The starting design was a 93-residue minibinder whose helices and loops lay across several strands and a neighbouring helix of its target, a nuclear transport factor 2 family protein from Nocardioides aestuarii.

Target sequence: MPSRTIAGMDHVAAFDAAVDSGDWEGFARRFSEDAVMVFHGVPAGPFEGRAAIAAAYAADPPDEPLEVVGPVVVDGDFLVLHFCWVDSGGTGTMRLRLDPAGLVARLEVSFDPPSDG

Starting binder sequence: SKEEALKELKKLFPKFSDEQLISKFKGFIDYPEQVYEVFPPEERKELERLRKEAEENPGKREEYYLFILRQYYPKRSEEEIKIIANFMVEQFN

The predicted pose of the binder on its target:
Amino acid sequence: MPSRTIAGMDHVAAFDAAVDSGDWEGFARRFSEDAVMVFHGVPAGPFEGRAAIAAAYAADPPDEPLEVVGPVVVDGDFLVLHFCWVDSGGTGTMRLRLDPAGLVARLEVSFDPPSDG
Amino acid sequence: SKEEALKELKKLFPKFSDEQLISKFKGFIDYPEQVYEVFPPEERKELERLRKEAEENPGKREEYYLFILRQYYPKRSEEEIKIIANFMVEQFN
């Protein structure tokens, strides 16, 4: 199997590329057909299935890239990483579980509350 | 000093707390095998060499951190990378 932690870095790089290109259908193909995407800290989702994930991003496309802060680490079956939004600086955590083919089977994203800054 | 290095780091990551920054960048030291996996195979021998030198010679730790940080932050300037590396030297050495 390819290295697991590089897959976390690759996921964020692909997200950032999709922010630039607007190609959320292409980004969604990184997920397994039956993938589940869950958000914590916002009233959205869960989104079940690749098609629902693609539709979620297309309906409300992110407009700034992410940057990973610290290493990607393994916690059981999940890759765990911390990120910030590059332009706004907001922070969060991403947990990814891959299937045997290397596609994302489950994505859990937690957004920290906005700073009053 | 540790305080000055942290202040400079917070300019790059202003929405993280002190404790979060310390914890997250400590991960580059605490999980070397998982950091290692991010590098192409042809670079892993150099990474191992730098890590061993950093373990034996505290004065070499900055070079090791810079090598890691350039891989993780390819869009950051060299000046910004040095700020992060200096924080890691001050905080974890």
């Amino acid at each position: 199997m390819p290295s697991r932690t590089i897959a976390g870095m690759d996921h964020v790089a692909a997200f950032d590329a999709a922010v630039d290109s607007g190609d959320w259908e292409g980004f969604a193909r990184r997920f397994s057909e039956d993938a589940v995407m869950v958000f914590h800290g916002v009233p959205a989702g869960p989104f079940e299935g690749r098609a629902a994930i693609a539709a979620a991003y297309a309906a409300d496309p992110p407009d700034e890239p992410l940057e990973v802060v610290g290493p990607v680490v393994v916690d059981g079956d999940f890759l765990v990483l911390h990120f910030c939004w590059v332009d706004s600086g907001g922070t969060g955590t991403m947990r990814l579980r891959l299937d045997p083919a290397g596609l994302v089977a489950r994505l859990e994203v937690s957004f920290d509350p906005p700073s009053d800054g | 000093s540790k305080e000055e290095a942290l202040k400079e780091l917070k300019k790059l990551f202003p929405k993280f707390s002190d404790e979060q920054l310390i914890s997250k960048f400590k991960g580059f030291i605490d999980y070397p095998e998982q950091v290692y996996e991010v590098f192409p195979p042809e670079e892993r021998k150099e990474l191992e060499r730098l890590r061993k030198e950093a373990e034996e010679n505290p004065g070499k730790r900055e070079e090791y951190y810079l090598f890691i940080l350039r891989q993780y932050y390819p869009k950051r300037s060299e000046e910004e990378i040095k700020i992060i590396a200096n924080f890691m030297v001050e905080q974890f050495n």

All structures and binding effects here are model predictions, and experiments might show otherwise.

The binder's Phe13, Phe16, Lys24 and Phe25 gathered around target Val69, while its Phe28 and Tyr72 met target Pro71. Its third helix presented Gln34, Glu37 and Val38 to target Thr5. From a binder loop, Tyr73 hydrogen-bonded to the target backbone and Arg76 formed a salt bridge with target Glu67. Each variant was compared with its parent, the best design up to that point.

Given K15H/R76M, the binder was predicted to bind far worse. Its Lys15 had rested against target Gly89 and Gly90, and methionine could not reproduce the salt bridge of binder Arg76. The variant could not be placed reliably on the target, so the cost of each swap was unclear.

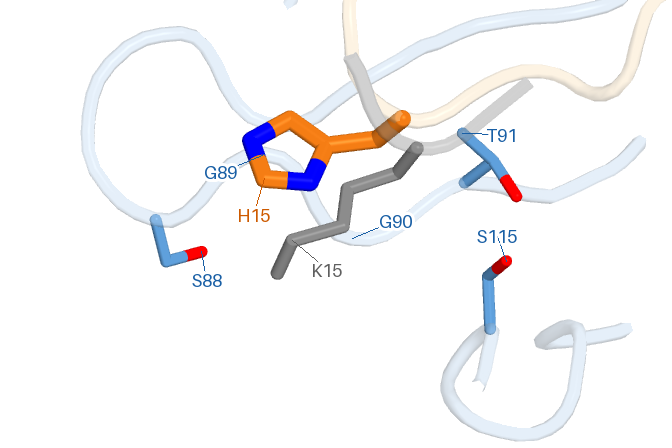
K15H near target Gly89 and Gly90, with the old side chain gray, the new one orange and target residues blue. In every panel, a dashed line is a polar contact in that particular model; the discussion ignores those that don't recur across predictions.

In the model, F16K/Q20N left the binder much worse at binding, without a dependable docking position. Binder Phe16 had covered target Val69, Cys84 and Thr91, whereas binder Gln20 only grazed target Asp112. Putting a charge on that largely nonpolar patch was a plausible cause, although the swaps were not separated.

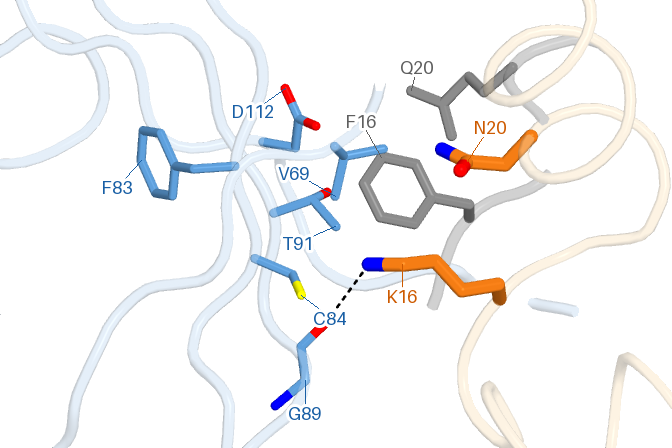
F16K and Q20N with target Val69, Cys84, Thr91 and Asp112.

For K15H/A85V, the computed verdict was strongly destabilizing for binding. Binder His15 kept contact with target Gly89 but not Gly90, and position 85 stayed outside the interface. Elsewhere, target Thr5 lost its packing with binder Gln34 and the hydrogen bond between its backbone and binder Glu37. The contacts did not reveal how either swap led to those losses.

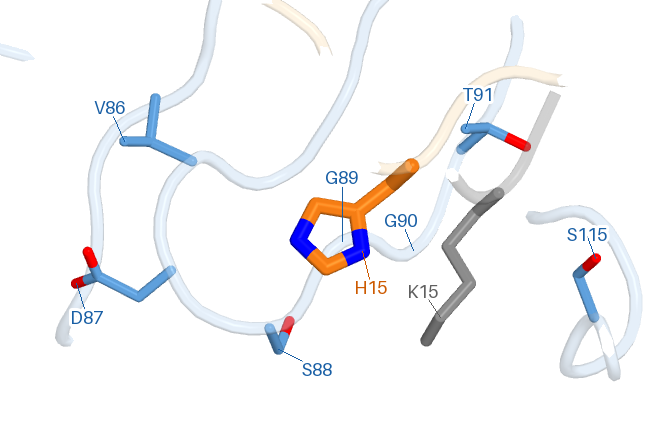
K15H beside target Ser88, Gly89, Gly90 and Thr91.

With F28V/E37Y, the modelled binder appeared to bind far less tightly, and its placement was uncertain. Its Phe28 had lain over target Gly70 and Pro71, and its Glu37 had hydrogen-bonded to target Ser3 and Thr5. Valine may have been too short for the first site, or tyrosine too bulky for the second.

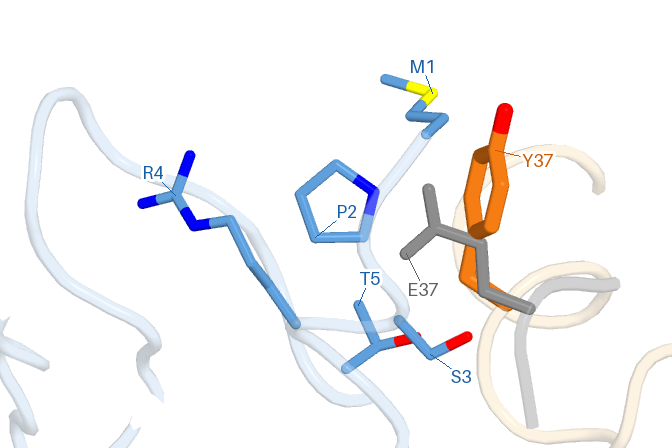
E37Y alongside target Ser3, Arg4 and Thr5.

A binder carrying Y72W/R76L was expected to bind much worse, and no trustworthy complex emerged. Binder Tyr72 had fitted against target Met9 and Pro71, where a larger ring may have lacked room. Leucine at binder position 76 also removed the charge that had paired with target Glu67.

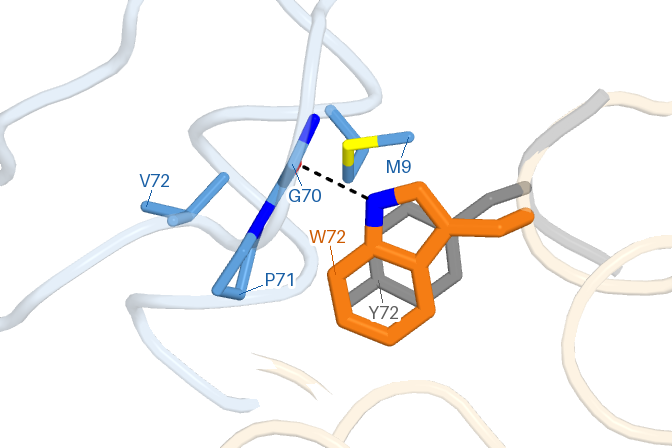
Y72W with target Met9, Gly70, Pro71 and Val72.

K15Q/Q34N appeared to make the binder far poorer at binding in the model, leaving its new contacts unresolved. Binder Gln34 had spanned target Thr5, Val73 and Val74, hydrogen-bonding to the Val74 backbone. The variant altered both this polar contact and the binder's contact with target Gly89 and Gly90, so neither could be singled out.

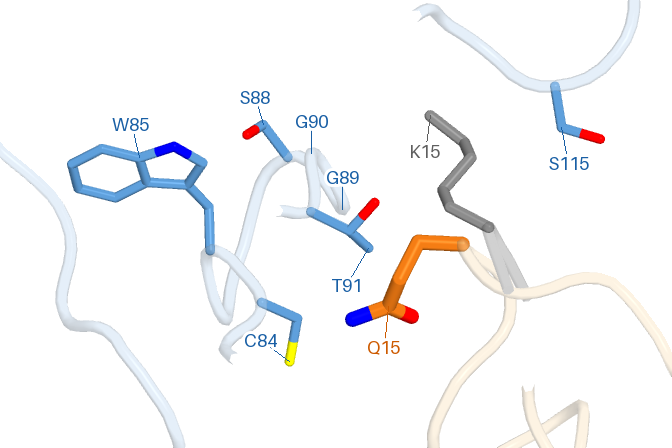
K15Q near target Ser88, Gly89 and Gly90.

The prediction for F25M/E37K was a large destabilization of binding, with no well-defined arrangement of the partners. Methionine replaced a rigid ring against target Val69 with a flexible chain. Lysine, unlike binder Glu37, could not accept side-chain hydrogen bonds from target Ser3 and Thr5. Either change could have contributed.

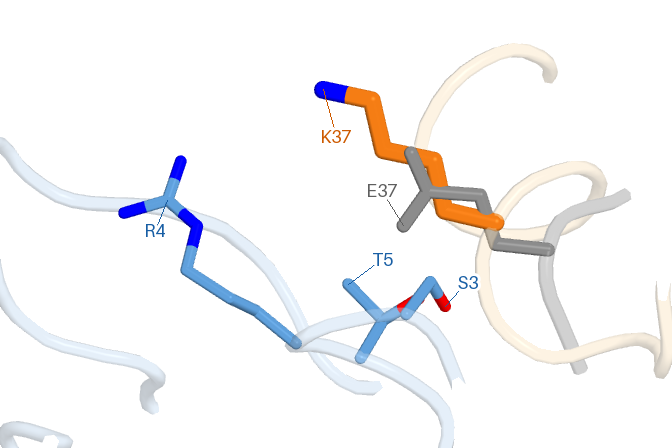
E37K next to target Ser3, Arg4 and Thr5.

With K24S/R76N, predicted binding was less tight. Binder Ser24 still met target Val69 but no longer reached His82, and binder Asn76 merely brushed target Glu67 where arginine had made a salt bridge. The binder's Gln20 gained a hydrogen bond to target Asp112, while its Glu37 lost one to the target Thr5 backbone. The shorter side chains seemed to give up more than was recovered.

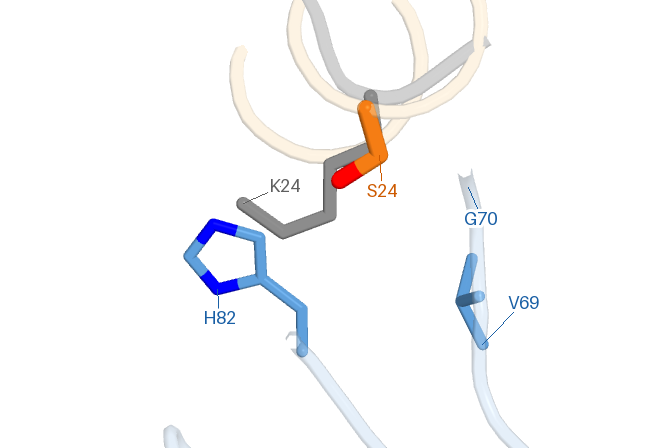
K24S with target Val69, Gly70 and His82.

Once given F13N/K15V, the binder was predicted to bind far worse and could not be positioned with any certainty. Its Phe13 had shared target Val69 and Cys84 with its Phe16, and a small polar amide was probably a poor cover for that surface. The accompanying swap beside target Gly89 and Gly90 may also have mattered.

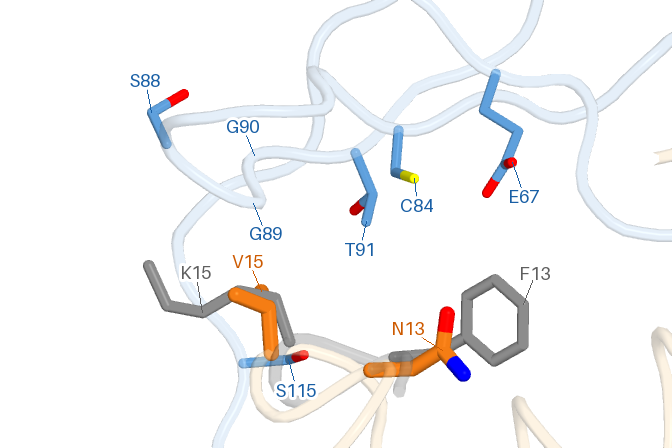
F13N and K15V among target Cys84, Gly89, Gly90 and Thr91.

In the model, F28Y/K75R left the binder better at binding, and this variant replaced the starting design as parent. Binder Tyr28 preserved the ring contact with target Gly70 and Pro71 and added a hydrogen bond to the Gly70 backbone. Glycine leaves its backbone accessible, which may suit a ring tipped with a hydroxyl. Binder Arg75 made glancing contact with target Pro65, Glu67 and Val86, where lysine had made nothing lasting, while binder Gln34 lost its bond to target Val74. The gain belonged to the pair of swaps.

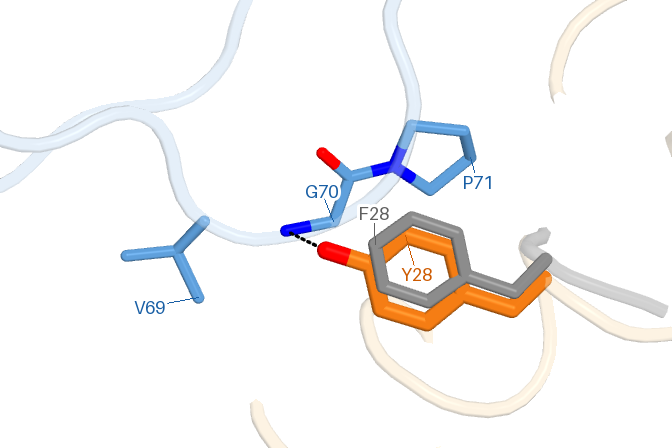
F28Y beside target Val69, Gly70 and Pro71.

Q34K/Y72F was computed to be severely destabilizing for binding, and yielded no reliable complex. It put a positive charge where binder Gln34 had touched target Thr5, Val73 and Val74, and removed the hydroxyl from the binder ring beside target Met9 and Pro71. That hydroxyl had shown no hydrogen bond to the target, so the parent's contacts offered no clear explanation.

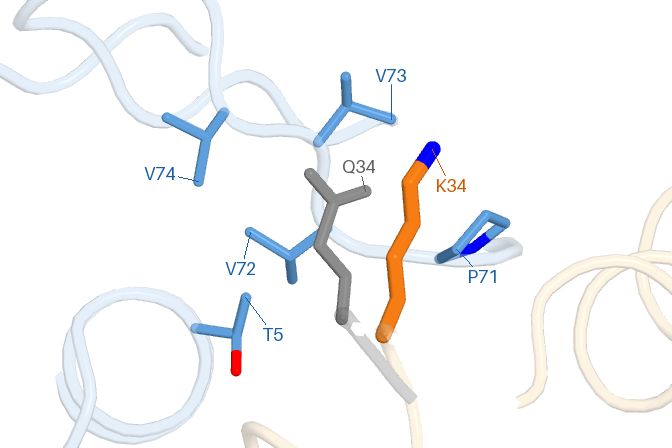
Q34K with target Thr5, Val73 and Val74.

With V38S/Q71R, the binder appeared in the model to bind much more tightly, and both swaps were carried forward. Binder Ser38 gave up valine's contact with target Met9 but stayed against Thr5, now hydrogen-bonding to it through the serine backbone. Binder Arg71 reached that methionine instead, where glutamine had made no steady contact. The binder's Glu37 exchanged a hydrogen bond to target Thr5 for a backbone-to-backbone bond with Ile6, its Tyr72 reached target Val68, and its Arg75 formed a salt bridge with target Asp20. A smaller residue at 38 and a longer one at 71 may together have let the surfaces settle into a better fit.

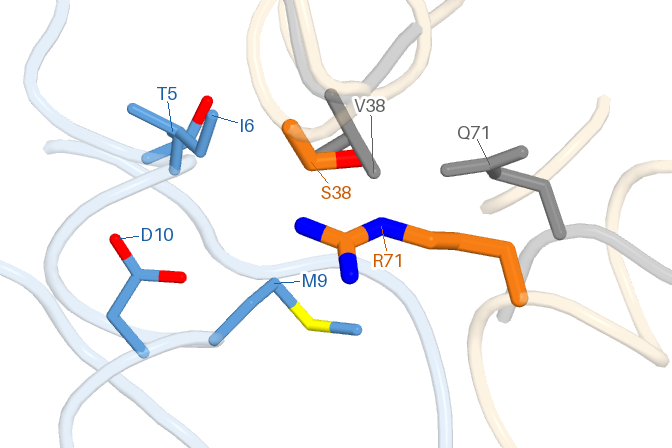
V38S and Q71R with target Thr5, Ile6, Met9 and Asp10.

Adding F16Y/F39E was expected to make binding far worse, and the bound arrangement became doubtful. The extra hydroxyl at binder position 16 may have fitted poorly against target Val69, Cys84 and Thr91. Binder Phe39 had only skimmed target Ile6, but exchanging it for a charged residue could have disturbed the binder's own packing.

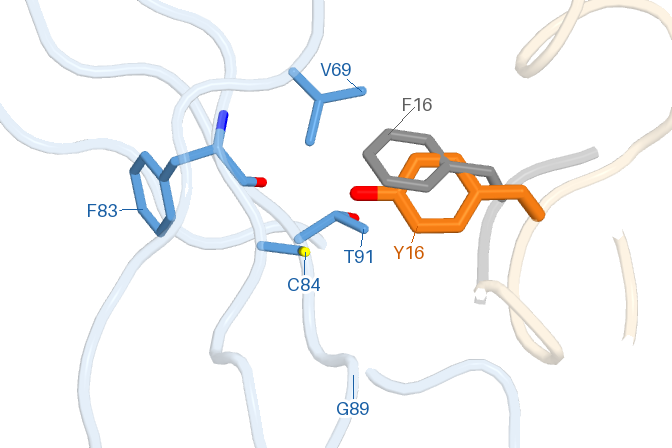
F16Y, with the variant laid onto the parent's pose, near target Val69, Cys84 and Thr91.

Q34D/Y73F appeared to leave the modelled binder better at binding, and the variant became the parent. Binder Asp34 kept glutamine's contacts with target Thr5 while regaining contact with Val73 and a hydrogen bond to the Val74 backbone. Binder Phe73 stayed against target Glu67 and Val69 but lost tyrosine's bonds to the backbone of Val68 and Gly70. Meanwhile, binder Tyr72 gained a bond to the backbone of target Val72. The hydroxyl at 73 thus seemed dispensable in this combination, though its removal was not necessarily the source of the gain.

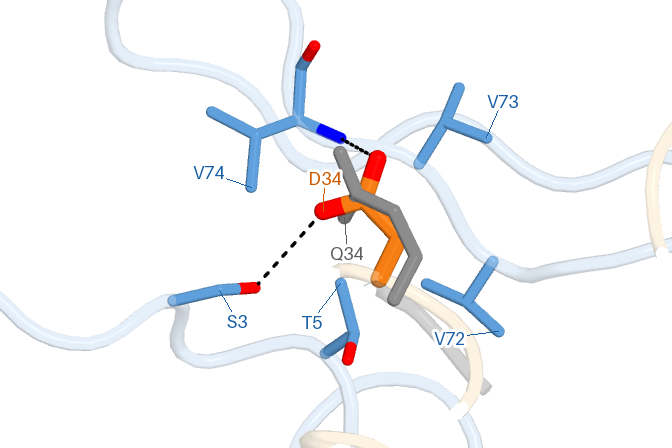
Q34D alongside target Thr5, Val73 and Val74.

For D34Q/S38Q, the predicted verdict was neutral for binding, and the parent was retained. Binder Gln34 made only faint contacts, but binder Gln38 reached across target Thr5, Met9, Pro71 and Val72, hydrogen-bonding to Thr5 and the Val72 backbone. The binder also lost its Phe13 contact with target Val69, its Glu37 bond to target Ile6 and its Tyr72 bond to target Val72. The longer residue at 38 seemed roughly to repay these losses.

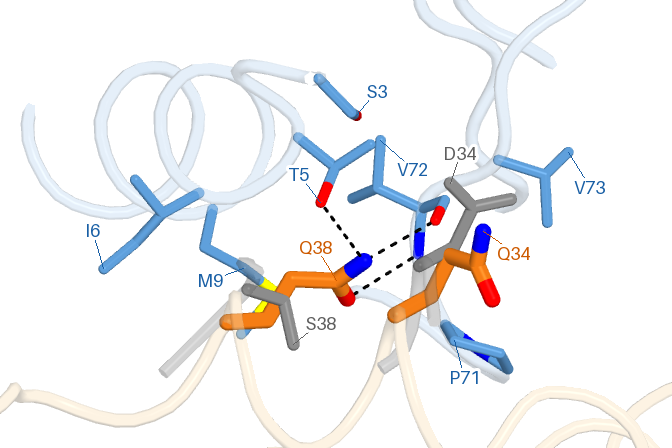
D34Q and S38Q with target Thr5, Met9, Pro71 and Val72.

With K15L/F39V, the binder was computed to bind about as tightly, and neither swap was kept. Its Leu15 touched target Gly89 but not Gly90, its Val39 grazed target Ile6 as phenylalanine had, and its Arg71 left target Met9. In this parent, neither a charge at 15 nor a ring at 39 seemed essential.

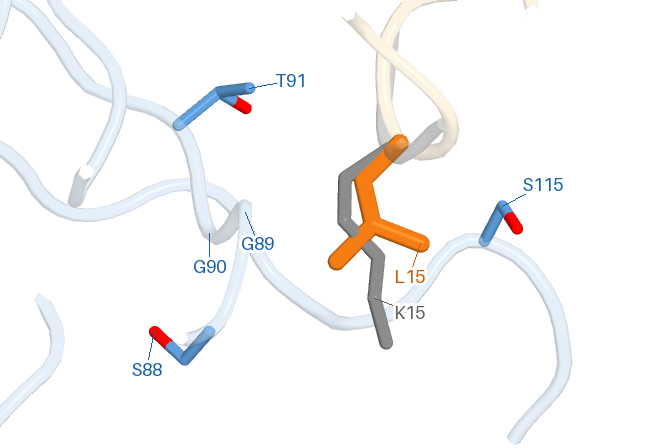
K15L near target Gly89, Gly90 and Thr91.

Given Q20N/P41Y, the binder was predicted to bind much as before, so the parent stood. Light contacts disappeared between binder position 20 and target Asp112 and Ser115, and between binder position 41 and target Ile6. Tolerance of Q20N here pointed toward F16K as the cause of the earlier F16K/Q20N loss, although the parents differed.

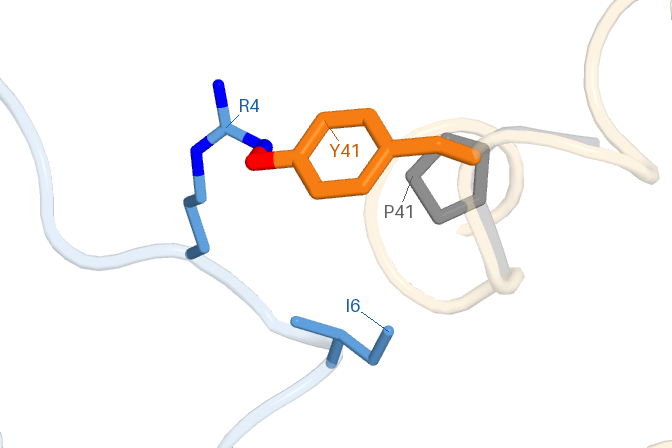
P41Y with target Arg4 and Ile6.

In the model, F39R/R75K left the binder far worse at binding. The parent's Arg75 had formed salt bridges with target Asp16 and Asp20 while resting on Pro65, but lysine held only Asp16. Arginine's broad guanidinium group may have been better able to span the acids. Binder Arg39, however, also lost the light contact with target Ile6, as binder Glu37 lost its backbone bond there and binder Tyr31 and Asp34 came away from target Val73. Either swap could have contributed.

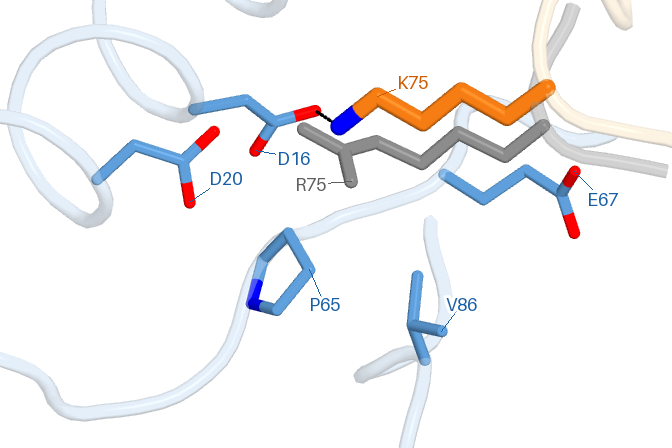
R75K among target Asp16, Asp20, Pro65 and Glu67.

The best design overall was therefore the parent established by Q34D/Y73F. It carried F28Y/Q34D/V38S/Q71R/Y73F/K75R, had a confidently modelled interface and was predicted to bind far better than the starting design.

Final binder sequence: SKEEALKELKKLFPKFSDEQLISKFKGYIDYPEDVYESFPPEERKELERLRKEAEENPGKREEYYLFILRRYFPRRSEEEIKIIANFMVEQFN

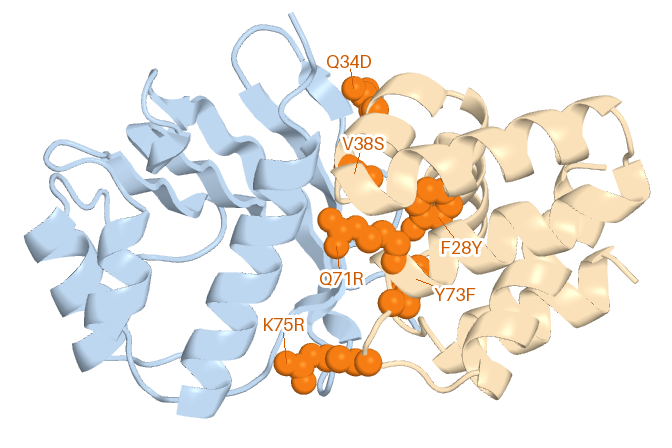
The whole final complex, with the target pale blue, the binder pale orange and side chains that differ from the start as orange spheres.

For this target, the predictions favored a nonpolar centre secured by hydrogen bonds to the target backbone, although paired swaps made each single-position preference an inference. Binder Phe13, Phe16, Phe25 and Phe73, with the long chain of Lys24, covered the surface around target Val69. Binder Tyr28 and Tyr72 combined ring contact at target Pro71 with bonds to the backbone of Gly70 and Val72. Near target Thr5 and Ile6, the favored binder residues were the polar Asp34, Glu37 and Ser38, with glutamines at both 34 and 38 serving about equally well. Arginines completed the binder's interface, with 71 against target Met9, 75 at target Asp16 and Asp20, and 76 at target Glu67.

The predictions tolerated some change at binder positions 15, 20, 39 and 41. They disfavored variants that made 13 or 16 more polar, removed the ring at 25 or 28, replaced Glu37 or Tyr72, put asparagine or lysine at 34, placed a charge at 39, or gave up arginine at 75 or 76.